The target is a DUF4280 domain-containing protein from Bacteroidota, and the binder is a 66-residue minibinder. Everything said here about poses, contacts and binding comes from computed structure predictions; nothing was measured.

Target: MGQKYLVCQGAICKCDFGSATDTLKVLTQNKHYINDQEGKTKLTATHKDIGKTFEKNSFGSCAKMNNNPCQALITEWSGFYKNITLAYNGGGKALLEDSKATCPAGGKDCIKIIKHGQTVEISNRI

Starting design: MSSDEMNAMVPEAGKRFQELKKKYKDLSKKEQKKKVKKMVEEIFIKYGNDDPRMFAAMVEMYTNML

Predicted complex (target, then binder):
């Protein structure tokens, strides 16, 4: 069965043109957590989590920019789940583990999630 | 803006930036930044892009590469 996990702060992402991974930060809200028994770290990620939304804001080098340092400046997410909407950040819709992000250098959908960030065996999914 | 337009706009902007950097290498950093902003404006007009987030992101990205 194809299962799609919800995504939270701490998710690991990569860029198709990058040399390193980075870790997703959720800066648009601080109220809603997924699969986080203590409610301390696993903030729910949504399509509103754009801009400088990674811990390093860098996927290392960028093959599209002659291997110059990556500047991970996210302009949009695609493939989010439209039926889960948070009340806390102007209607952010939950990201799924197959959601993709866009960067000006790499182009549409160049950033993929490789670990959804949830840490317990039973995780929020659809 | 469509996915196809986005996929065309980004490579063209990169090419124009490399030409800009070579052409204006002797200008001050401040003047080169002005050329970057104008280049991004021209690209946005060509592709009909009015997204202020994308504009700001592209200007910042190319300015940091000067």
């Amino acid at each position: 069965m194809g299962q799609k996990y919800l995504v939270c702060q701490g998710a690991i992402c990569k860029c198709d043109f990058g040399s390193a991974t980075d870790t997703l930060k959720v800066l648009t809200q601080n109220k809603h957590y997924i699969n986080d028994q203590e409610g301390k770290t696993k903030l729910t990620a949504t399509h509103k989590d754009i801009g400088k939304t990674f811990e390093k804001n860098s996927f290392g080098s960028c093959a599209k920019m002659n291997n110059n340092p990556c500047q991970a400046l996210i302009t949009e997410w695609s493939g989010f789940y439209k039926n889960i909407t948070l009340a806390y950040n102007g209607g952010g819709k939950a990201l799924l583990e197959d959601s993709k992000a866009t960067c000006p250098a790499g182009g549409k959908d160049c950033i993929k999630i490789i670990k959804h960030g949830q840490t317990v065996e039973i995780s929020n999914r659809i | 803006m469509s996915s196809d337009e986005m996929n065309a706009m980004v490579p063209e902007a990169g090419k124009r930036f490399q030409e800009l950097k070579k052409k204006y290498k002797d200008l001050s950093k401040k003047e080169q930044k002005k050329k970057v902003k104008k280049m991004v404006e021209e690209i946005f007009i060509k592709y009909g892009n009015d997204d202020p987030r994308m504009f700001a992101a592209m200007v910042e990205m190319y300015t940091n590469m000067l």

The starting design is a small helical protein. Helix 1 lies near the N-terminus, helix 2 in the middle and helix 3 at the C-terminal end. Its predicted placement on the target was too uncertain to say which residues touched, so the first comparisons had no reliable contacts behind them. Each design below was built on the current lead, meaning the best design up to that point.

### Design 1: Ala57Ile

This design carried one substitution in helix 3, Ala57Ile, and it ranked worse than the starting design, which stayed the current lead. Isoleucine is a larger, branched hydrophobic side chain than alanine. Neither version had a trustworthy pose, so the contacts cannot explain the drop.

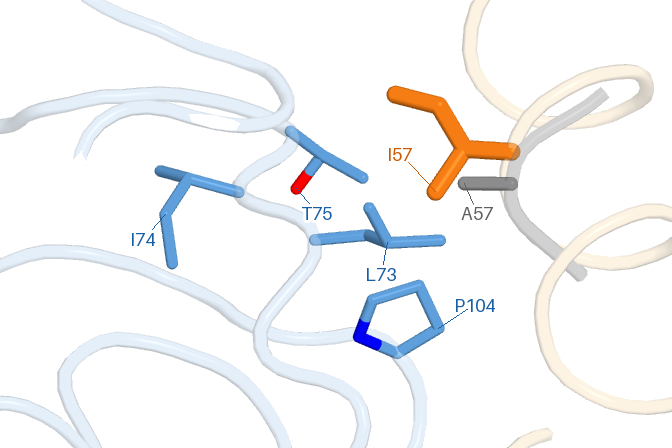
Close-up of Ala57Ile, with the old side chain in gray, the new one in orange and target residues, including Leu73, Thr75 and Pro104, in blue. Throughout, dashed lines are the polar contacts of just the one model drawn; the text counts only contacts that most of the models share.

### Design 2: Ser3Thr and Ala57Val

Ser3Thr in helix 1 was combined with Ala57Val in helix 3. The pair scored below the starting design and was not kept. Both substitutions add a little bulk, threonine while keeping its hydroxyl and valine as plain hydrocarbon. With no dependable pose before or after, the share of each remains unknown.

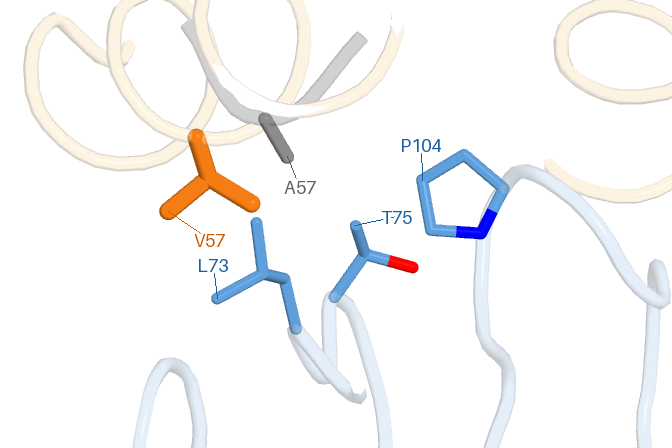
Close-up of Ala57Val, with target residues Leu73, Thr75 and Pro104.

### Design 3: Met6Gln, Arg53Gln and Met61Tyr

Three substitutions came together: Met6Gln in helix 1, and Arg53Gln and Met61Tyr in helix 3. Predicted binding was impaired, and the starting design remained the lead. The changes removed a hydrophobic side chain at 6, a positive charge at 53, and a flexible methionine at 61 in favor of an aromatic ring. Again, no contacts could be read with confidence, so none of the three can be singled out.

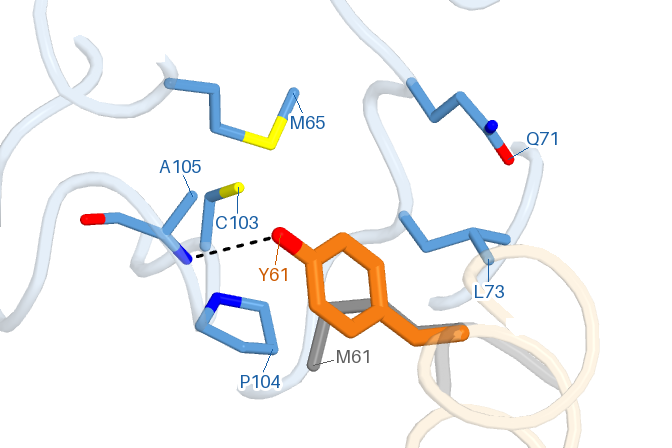
Close-up of Met61Tyr, the old binder laid onto the new pose, with target residues Met65, Gln71, Leu73 and Pro104 among those drawn.

### Design 4: Gly14Phe and Arg53Lys

Gly14Phe, near the end of helix 1, was paired with Arg53Lys in helix 3. This design ranked far better than the start and became the current lead. A confident interface now appeared: the binder's Phe14 lay against Met65 and Asn66 of the target, and its Lys53 rested on the target's Ile50. Glycine has no side chain to offer, so the large aromatic ring probably helped, although Arg53Lys arrived with it and the two were not separated.

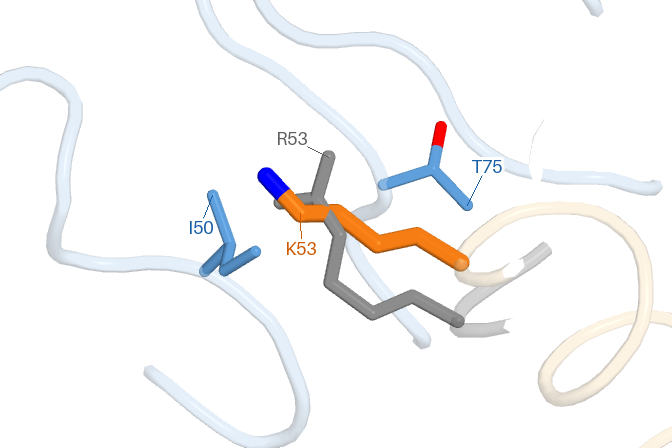
Close-up of Arg53Lys, with target residues Ile50 and Thr75.

### Design 5: Met54Ile, Ala57Leu and Met61Glu

All three substitutions fell in helix 3: Met54Ile, Ala57Leu and Met61Glu. The design ranked far worse, and the lead was unchanged. In the lead, Met54 touched the target's Thr75 and Pro104, Ala57 sat against Pro104, and Met61 covered Met65, Gln71, Pro104 and Ala105 while its backbone hydrogen-bonded to Gln71. The confident pose was lost. A likely contributor is the negative charge placed at 61, amid mostly hydrophobic contacts, but the other two changes may have mattered as well.

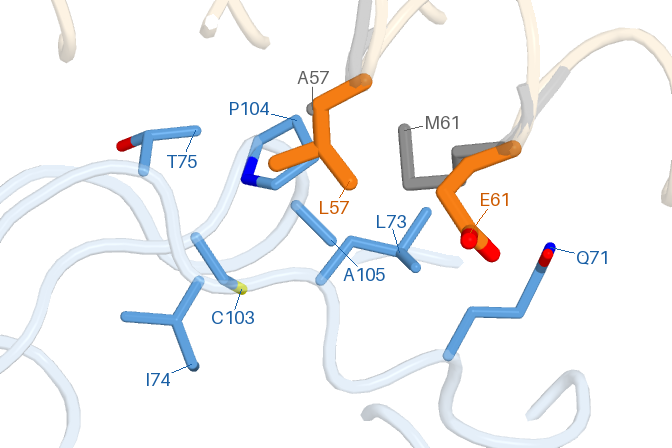
Close-up of Met61Glu and Ala57Leu, the variant laid onto the earlier design's pose, with target residues Gln71, Leu73, Thr75, Pro104 and Ala105 among those drawn.

### Design 6: Glu60Val and Tyr62Leu

Glu60Val and Tyr62Leu, both in helix 3, were predicted to impair binding by a large margin, so the lead stood. Glu60 had formed a salt bridge with the target's Lys52 and also touched Leu73. Valine kept the Leu73 contact but, being uncharged, could not pair with Lys52, which probably accounts for part of the loss. Residue 62 only grazed the target's Met65, before and after.

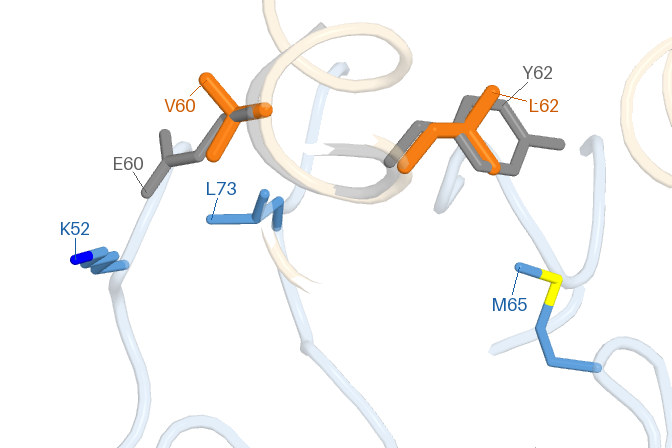
Close-up of Glu60Val and Tyr62Leu, with target residues Lys52, Met65 and Leu73.

### Design 7: Val10Thr, Lys37Arg and Asn49Ser

Val10Thr in helix 1 came with Lys37Arg in helix 2 and Asn49Ser in a loop. Together they ranked better than the lead and were all carried forward. The contacts do not clearly say why. Residue 10 went from resting on the target's Ala105 to light touches on Pro104, Ala105 and Gly107, while residues 37 and 49 had no steady contact in either version. Elsewhere, the binder's Met6 gained a contact with Thr102.

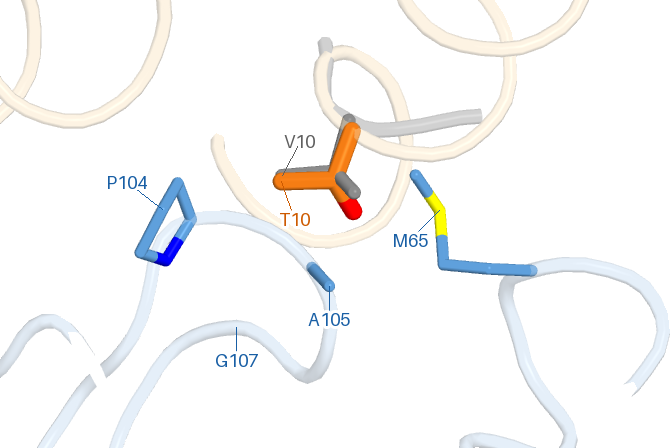
Close-up of Val10Thr, with target residues Met65, Pro104, Ala105 and Gly107.

### Design 8: Asn64Arg and Met65Tyr

At the C-terminal end of helix 3, Asn64Arg was joined by Met65Tyr. This design scored far below the current lead and was dropped. In the lead, Asn64 hydrogen-bonded to the target's Gln71, and the binder's Met65 lay on the target's own Met65 and Asn68. With both replaced, the pose was no longer confident. Each new side chain is larger than the old, so crowding is a reasonable guess, but the pair was not split.

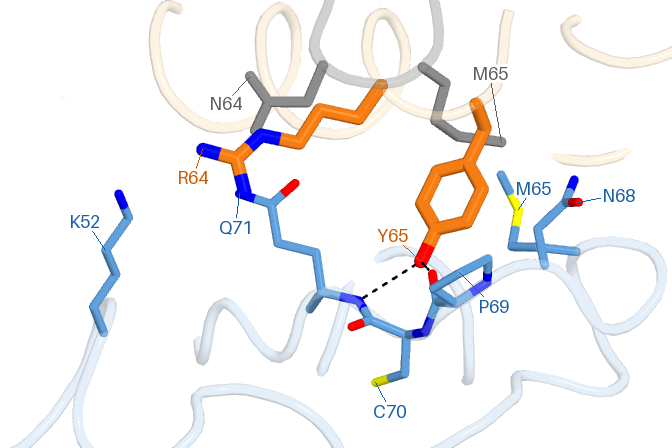
Close-up of Met65Tyr and Asn64Arg, with target residues Met65, Asn68 and Gln71 among those drawn.

### Design 9: Met6Tyr, Lys53Phe and Met65Asn

Met6Tyr in helix 1 was combined with Lys53Phe and Met65Asn in helix 3, and the result ranked far worse. The lead was retained. Tyr6 kept the target's Thr102 and Lys108 but lost Gly107, while Phe53 held Ile50 and added Thr75. The clearest weakening was at binder position 65, where asparagine only brushed the target's Met65, Asn68 and Gln71. Its smaller, polar side chain is probably a poorer partner for a methionine.

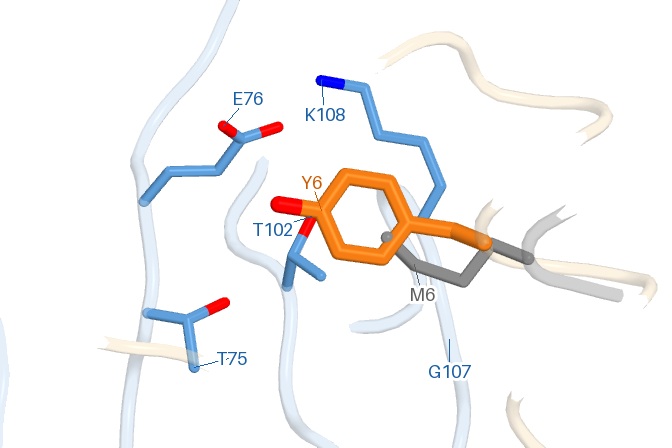
Close-up of Met6Tyr, with target residues Thr102, Gly107 and Lys108 among those drawn.

### Design 10: Ser3Thr, Met6Ile and Met61Phe

Ser3Thr and Met6Ile in helix 1, with Met61Phe in helix 3, gave a design that ranked far worse, and the lead held. Thr3 kept its contact with the target's Lys108, and Ile6 lost only Thr102. Phe61 held all of methionine's contacts and added Leu73. Yet helix 3 lost others: Lys53 with Ile50, Ala57 with Pro104, and the Glu60 salt bridge with Lys52. The bulkier, stiffer ring may have disturbed its neighbors, though the combination leaves that open.

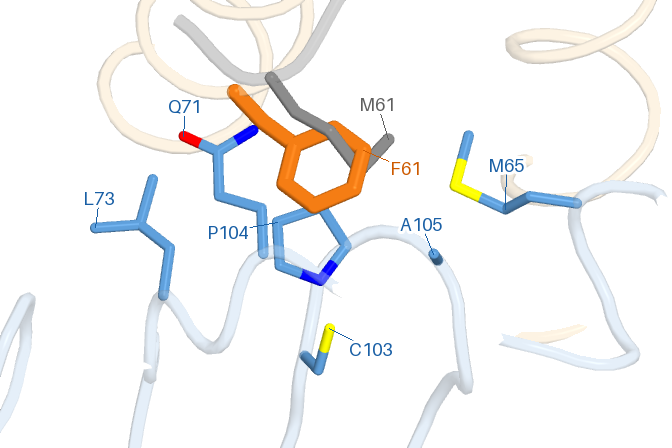
Close-up of Met61Phe, with target residues Met65, Gln71, Leu73, Pro104 and Ala105 among those drawn.

### Design 11: Met54Glu and Ala57Glu

Two glutamates entered helix 3, as Met54Glu and Ala57Glu. Predicted binding was strongly impaired, and the lead did not change. Met54 had covered the target's Thr75 and Pro104, and Ala57 had met Pro104; afterward no confident pose remained. Negative charge is likely a poor match for these largely nonpolar contacts, whichever substitution did more harm.

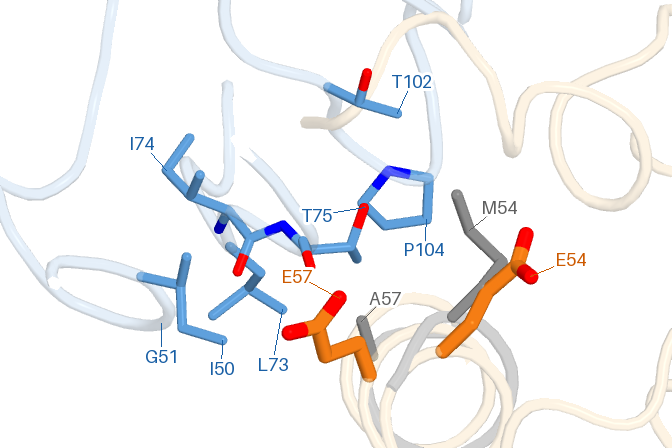
Close-up of Met54Glu and Ala57Glu, the variant laid onto the earlier design's pose, with target residues Ile50, Thr75 and Pro104 among those drawn.

### Design 12: Phe14Ile and Met65Leu

Phe14Ile in helix 1 and Met65Leu in helix 3 each swapped one hydrophobic side chain for another. The design fell far below the lead and was not kept. Phe14 had rested on the target's Met65 and Asn66, and the binder's Met65 on Met65 and Asn68; the confident pose disappeared. As both positions stayed hydrophobic, size and shape probably matter here too.

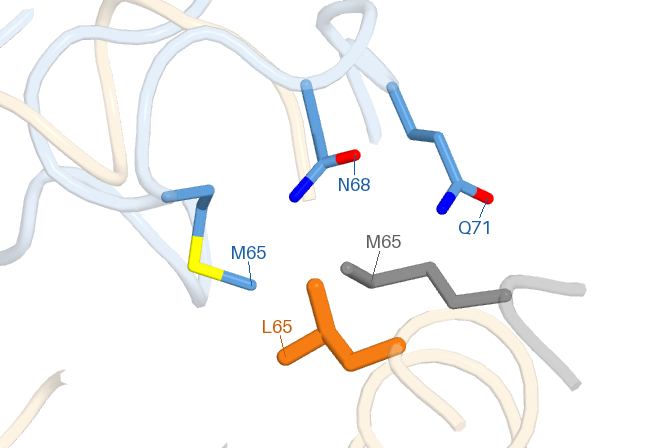
Close-up of Met65Leu, the variant laid onto the earlier design's pose, with target residues Met65, Asn68 and Gln71.

### Design 13: Ala8Lys and Phe14Gly

Both substitutions were in helix 1: Ala8Lys and Phe14Gly. The design ranked far worse, leaving the lead in place. Ala8 had made no steady contact with the target, whereas Phe14 had covered Met65 and Asn66. Returning residue 14 to glycine removed that aromatic surface, the likelier cause of the lost pose, although the added lysine cannot be excluded.

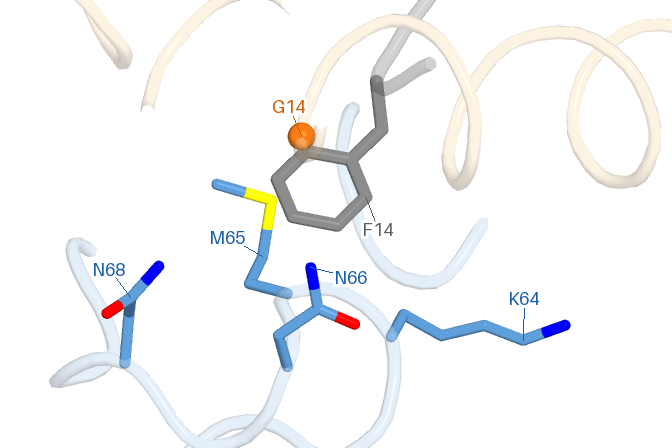
Close-up of Phe14Gly, with target residues Lys64, Met65, Asn66 and Asn68.

### Design 14: Phe14Leu, Glu60Leu and Met61Ile

Phe14Leu in helix 1 was tried with Glu60Leu and Met61Ile in helix 3. It ranked far worse than the lead, which stayed. Three established contact points changed at once: the ring on the target's Met65 and Asn66, the salt bridge to Lys52, and the methionine spanning Met65, Gln71, Pro104 and Ala105. No confident pose survived. Leucine at 60 cannot replace glutamate's charge, a plausible part of the loss.

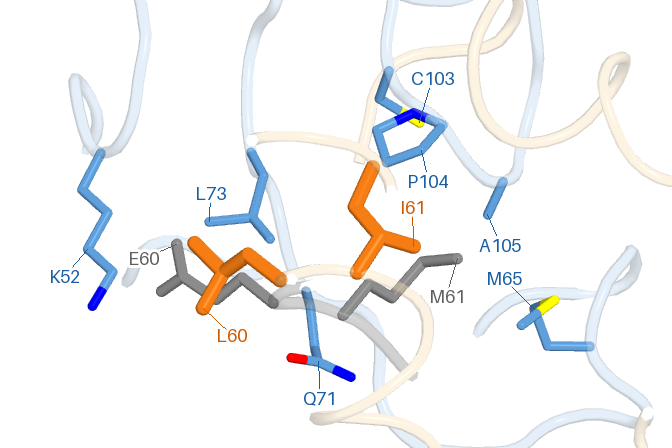
Close-up of Met61Ile and Glu60Leu, the variant laid onto the earlier design's pose, with target residues Lys52, Met65, Gln71, Leu73 and Pro104 among those drawn.

### Design 15: Pro11Asp

A single substitution in helix 1, Pro11Asp, ranked better than the lead and replaced it. Pro11 had made no steady contact; Asp11 formed a salt bridge with the target's Lys64. That pairing of opposite charges is the likeliest reason for the gain. Nearby, the side chain of Asn7 gained a hydrogen bond to the backbone of Lys108 and Thr10 settled on Pro104, while Met6 gave up Thr102 and Gly107.

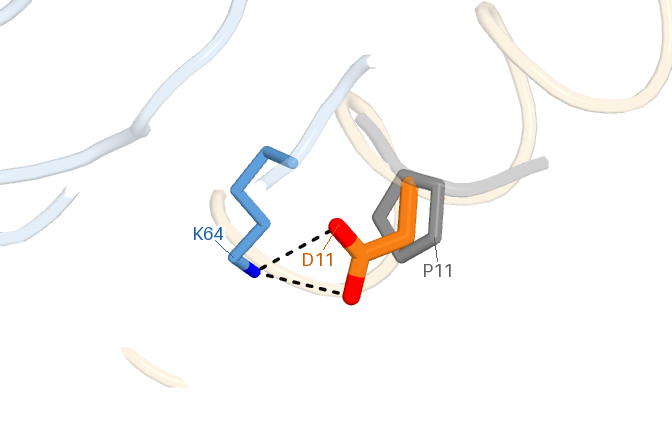
Close-up of Pro11Asp, with target residue Lys64.

### Design 16: Asn7Asp and Thr10Val

Asn7Asp and Thr10Val, both in helix 1, left the ranking about level with the lead, which was kept. Asp7 preserved the side-chain hydrogen bond to the backbone of the target's Lys108. Val10 stayed on Pro104 and also reached Gly107. With the main contacts intact, a near-tie is unsurprising.

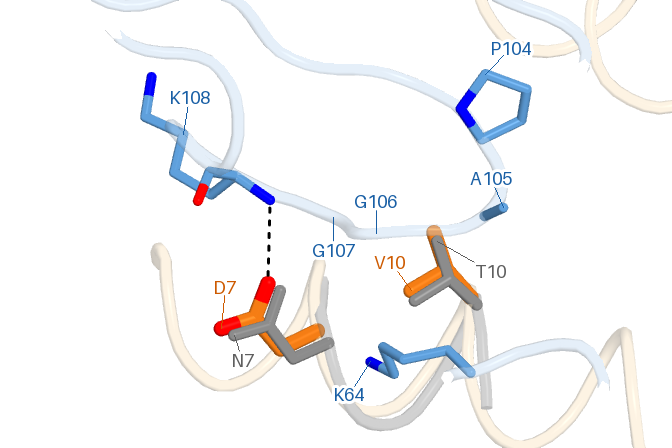
Close-up of Thr10Val and Asn7Asp, with target residues Pro104, Gly107 and Lys108 among those drawn.

### Design 17: Ser3Asp

Ser3Asp, alone near the start of helix 1, was predicted to bind about as well as the lead, so nothing was carried forward. Residue 3 touched the target's Lys108 in both versions. Aspartate's charge should suit that lysine, but the target's Asp109 is also close, and the two effects may roughly cancel.

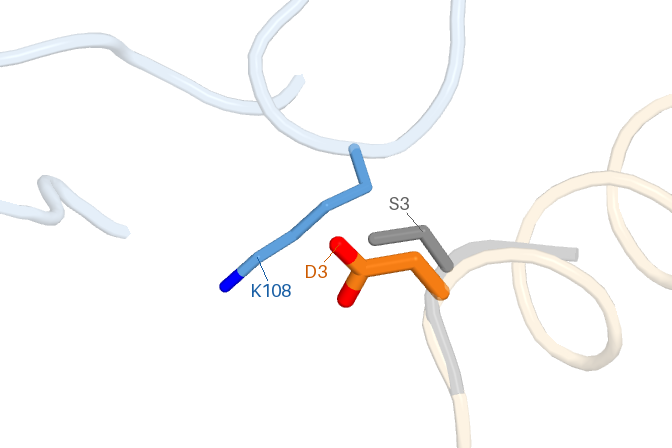
Close-up of Ser3Asp, with target residue Lys108.

### Design 18: Phe14Tyr, Met58Asp and Tyr62Glu

Phe14Tyr in helix 1 was combined with Met58Asp and Tyr62Glu in helix 3. The design ranked far worse, and the lead remained. Phe14 and Tyr62 had both lain against the target's Met65, while Met58 only skimmed Pro104. The confident pose was lost. Two new acidic groups beside hydrophobic target side chains probably hurt, but the contribution of Phe14Tyr is unresolved.

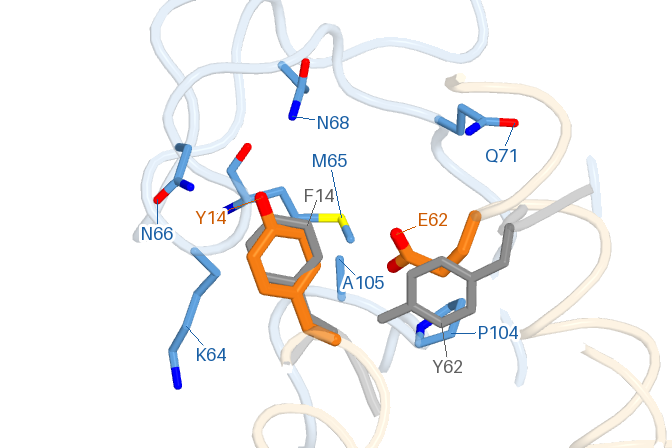
Close-up of Phe14Tyr and Tyr62Glu, the variant laid onto the earlier design's pose, with target residues Met65, Asn66, Gln71 and Pro104 among those drawn.

### Design 19: Phe14Met, Met61Trp and Tyr62Asn

Phe14Met in helix 1 joined Met61Trp and Tyr62Asn in helix 3, and the design scored far below the lead. Trp61 kept methionine's contacts, added Leu73 and gained a side-chain hydrogen bond to the backbone of Gln71. Met14 held the target's Met65 but exchanged Asn66 for Ala105, and Asn62 lost its steady contact altogether. Losing aromatic surface at 14 and 62 may have outweighed the gains at 61.

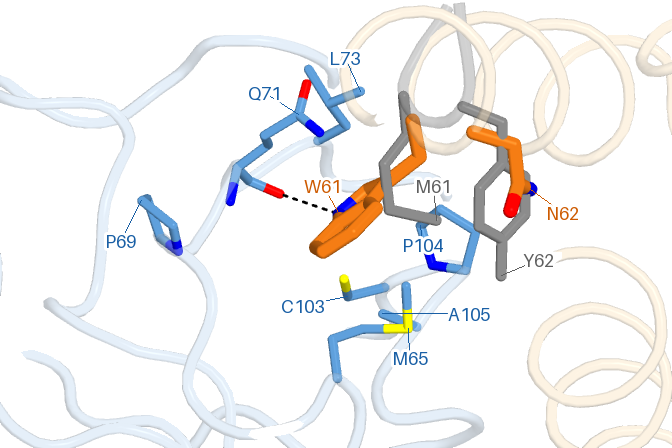
Close-up of Met61Trp and Tyr62Asn, with target residues Met65, Gln71, Leu73, Pro104 and Ala105 among those drawn.

The best design overall was therefore the one that introduced Pro11Asp, on top of Gly14Phe, Arg53Lys, Val10Thr, Lys37Arg and Asn49Ser. It ranked far better than the start, with a confident predicted interface.

Final design: MSSDEMNAMTDEAFKRFQELKKKYKDLSKKEQKKKVRKMVEEIFIKYGSDDPKMFAAMVEMYTNML

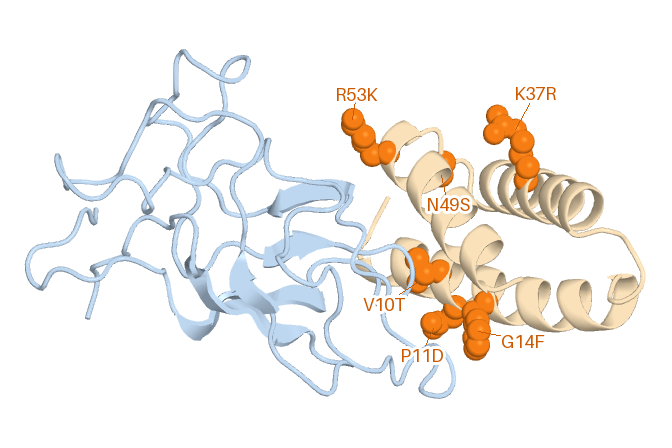
The whole final complex, target in pale blue and binder in pale orange, with the side chains that differ from the start shown as orange spheres.

### What this target wants from a binder

The predictions favor two helices, 1 and 3, sharing a largely hydrophobic patch edged with lysines. At its center, the binder's Met54, Ala57 and Met61 meet the target's Pro104 and its surroundings. Acidic replacements there accompanied lost poses, and larger or differently shaped hydrophobic ones also fared badly, though only Ala57Ile was tested alone, before any confident pose existed.

Around the target's Met65, the predictions favor phenylalanine at 14, tyrosine at 62 and methionine at 65. Every alternative tried at these positions ranked far worse, but always alongside other changes, so the preference is suggestive rather than proven.

At the edges, charge matters. Aspartate at 11, facing Lys64, has the cleanest support because it was tested alone. Glutamate at 60, facing Lys52, looks worth keeping, since both uncharged replacements came in much weaker designs. Positions 3, 7 and 10 are more forgiving: serine or aspartate, asparagine or aspartate, and threonine or valine performed about equally in the final background. Above all, the predictions advise against putting acids into the hydrophobic center, and against assuming that an added contact makes a better binder: designs with larger rings at 61 gained contacts and still ranked far worse.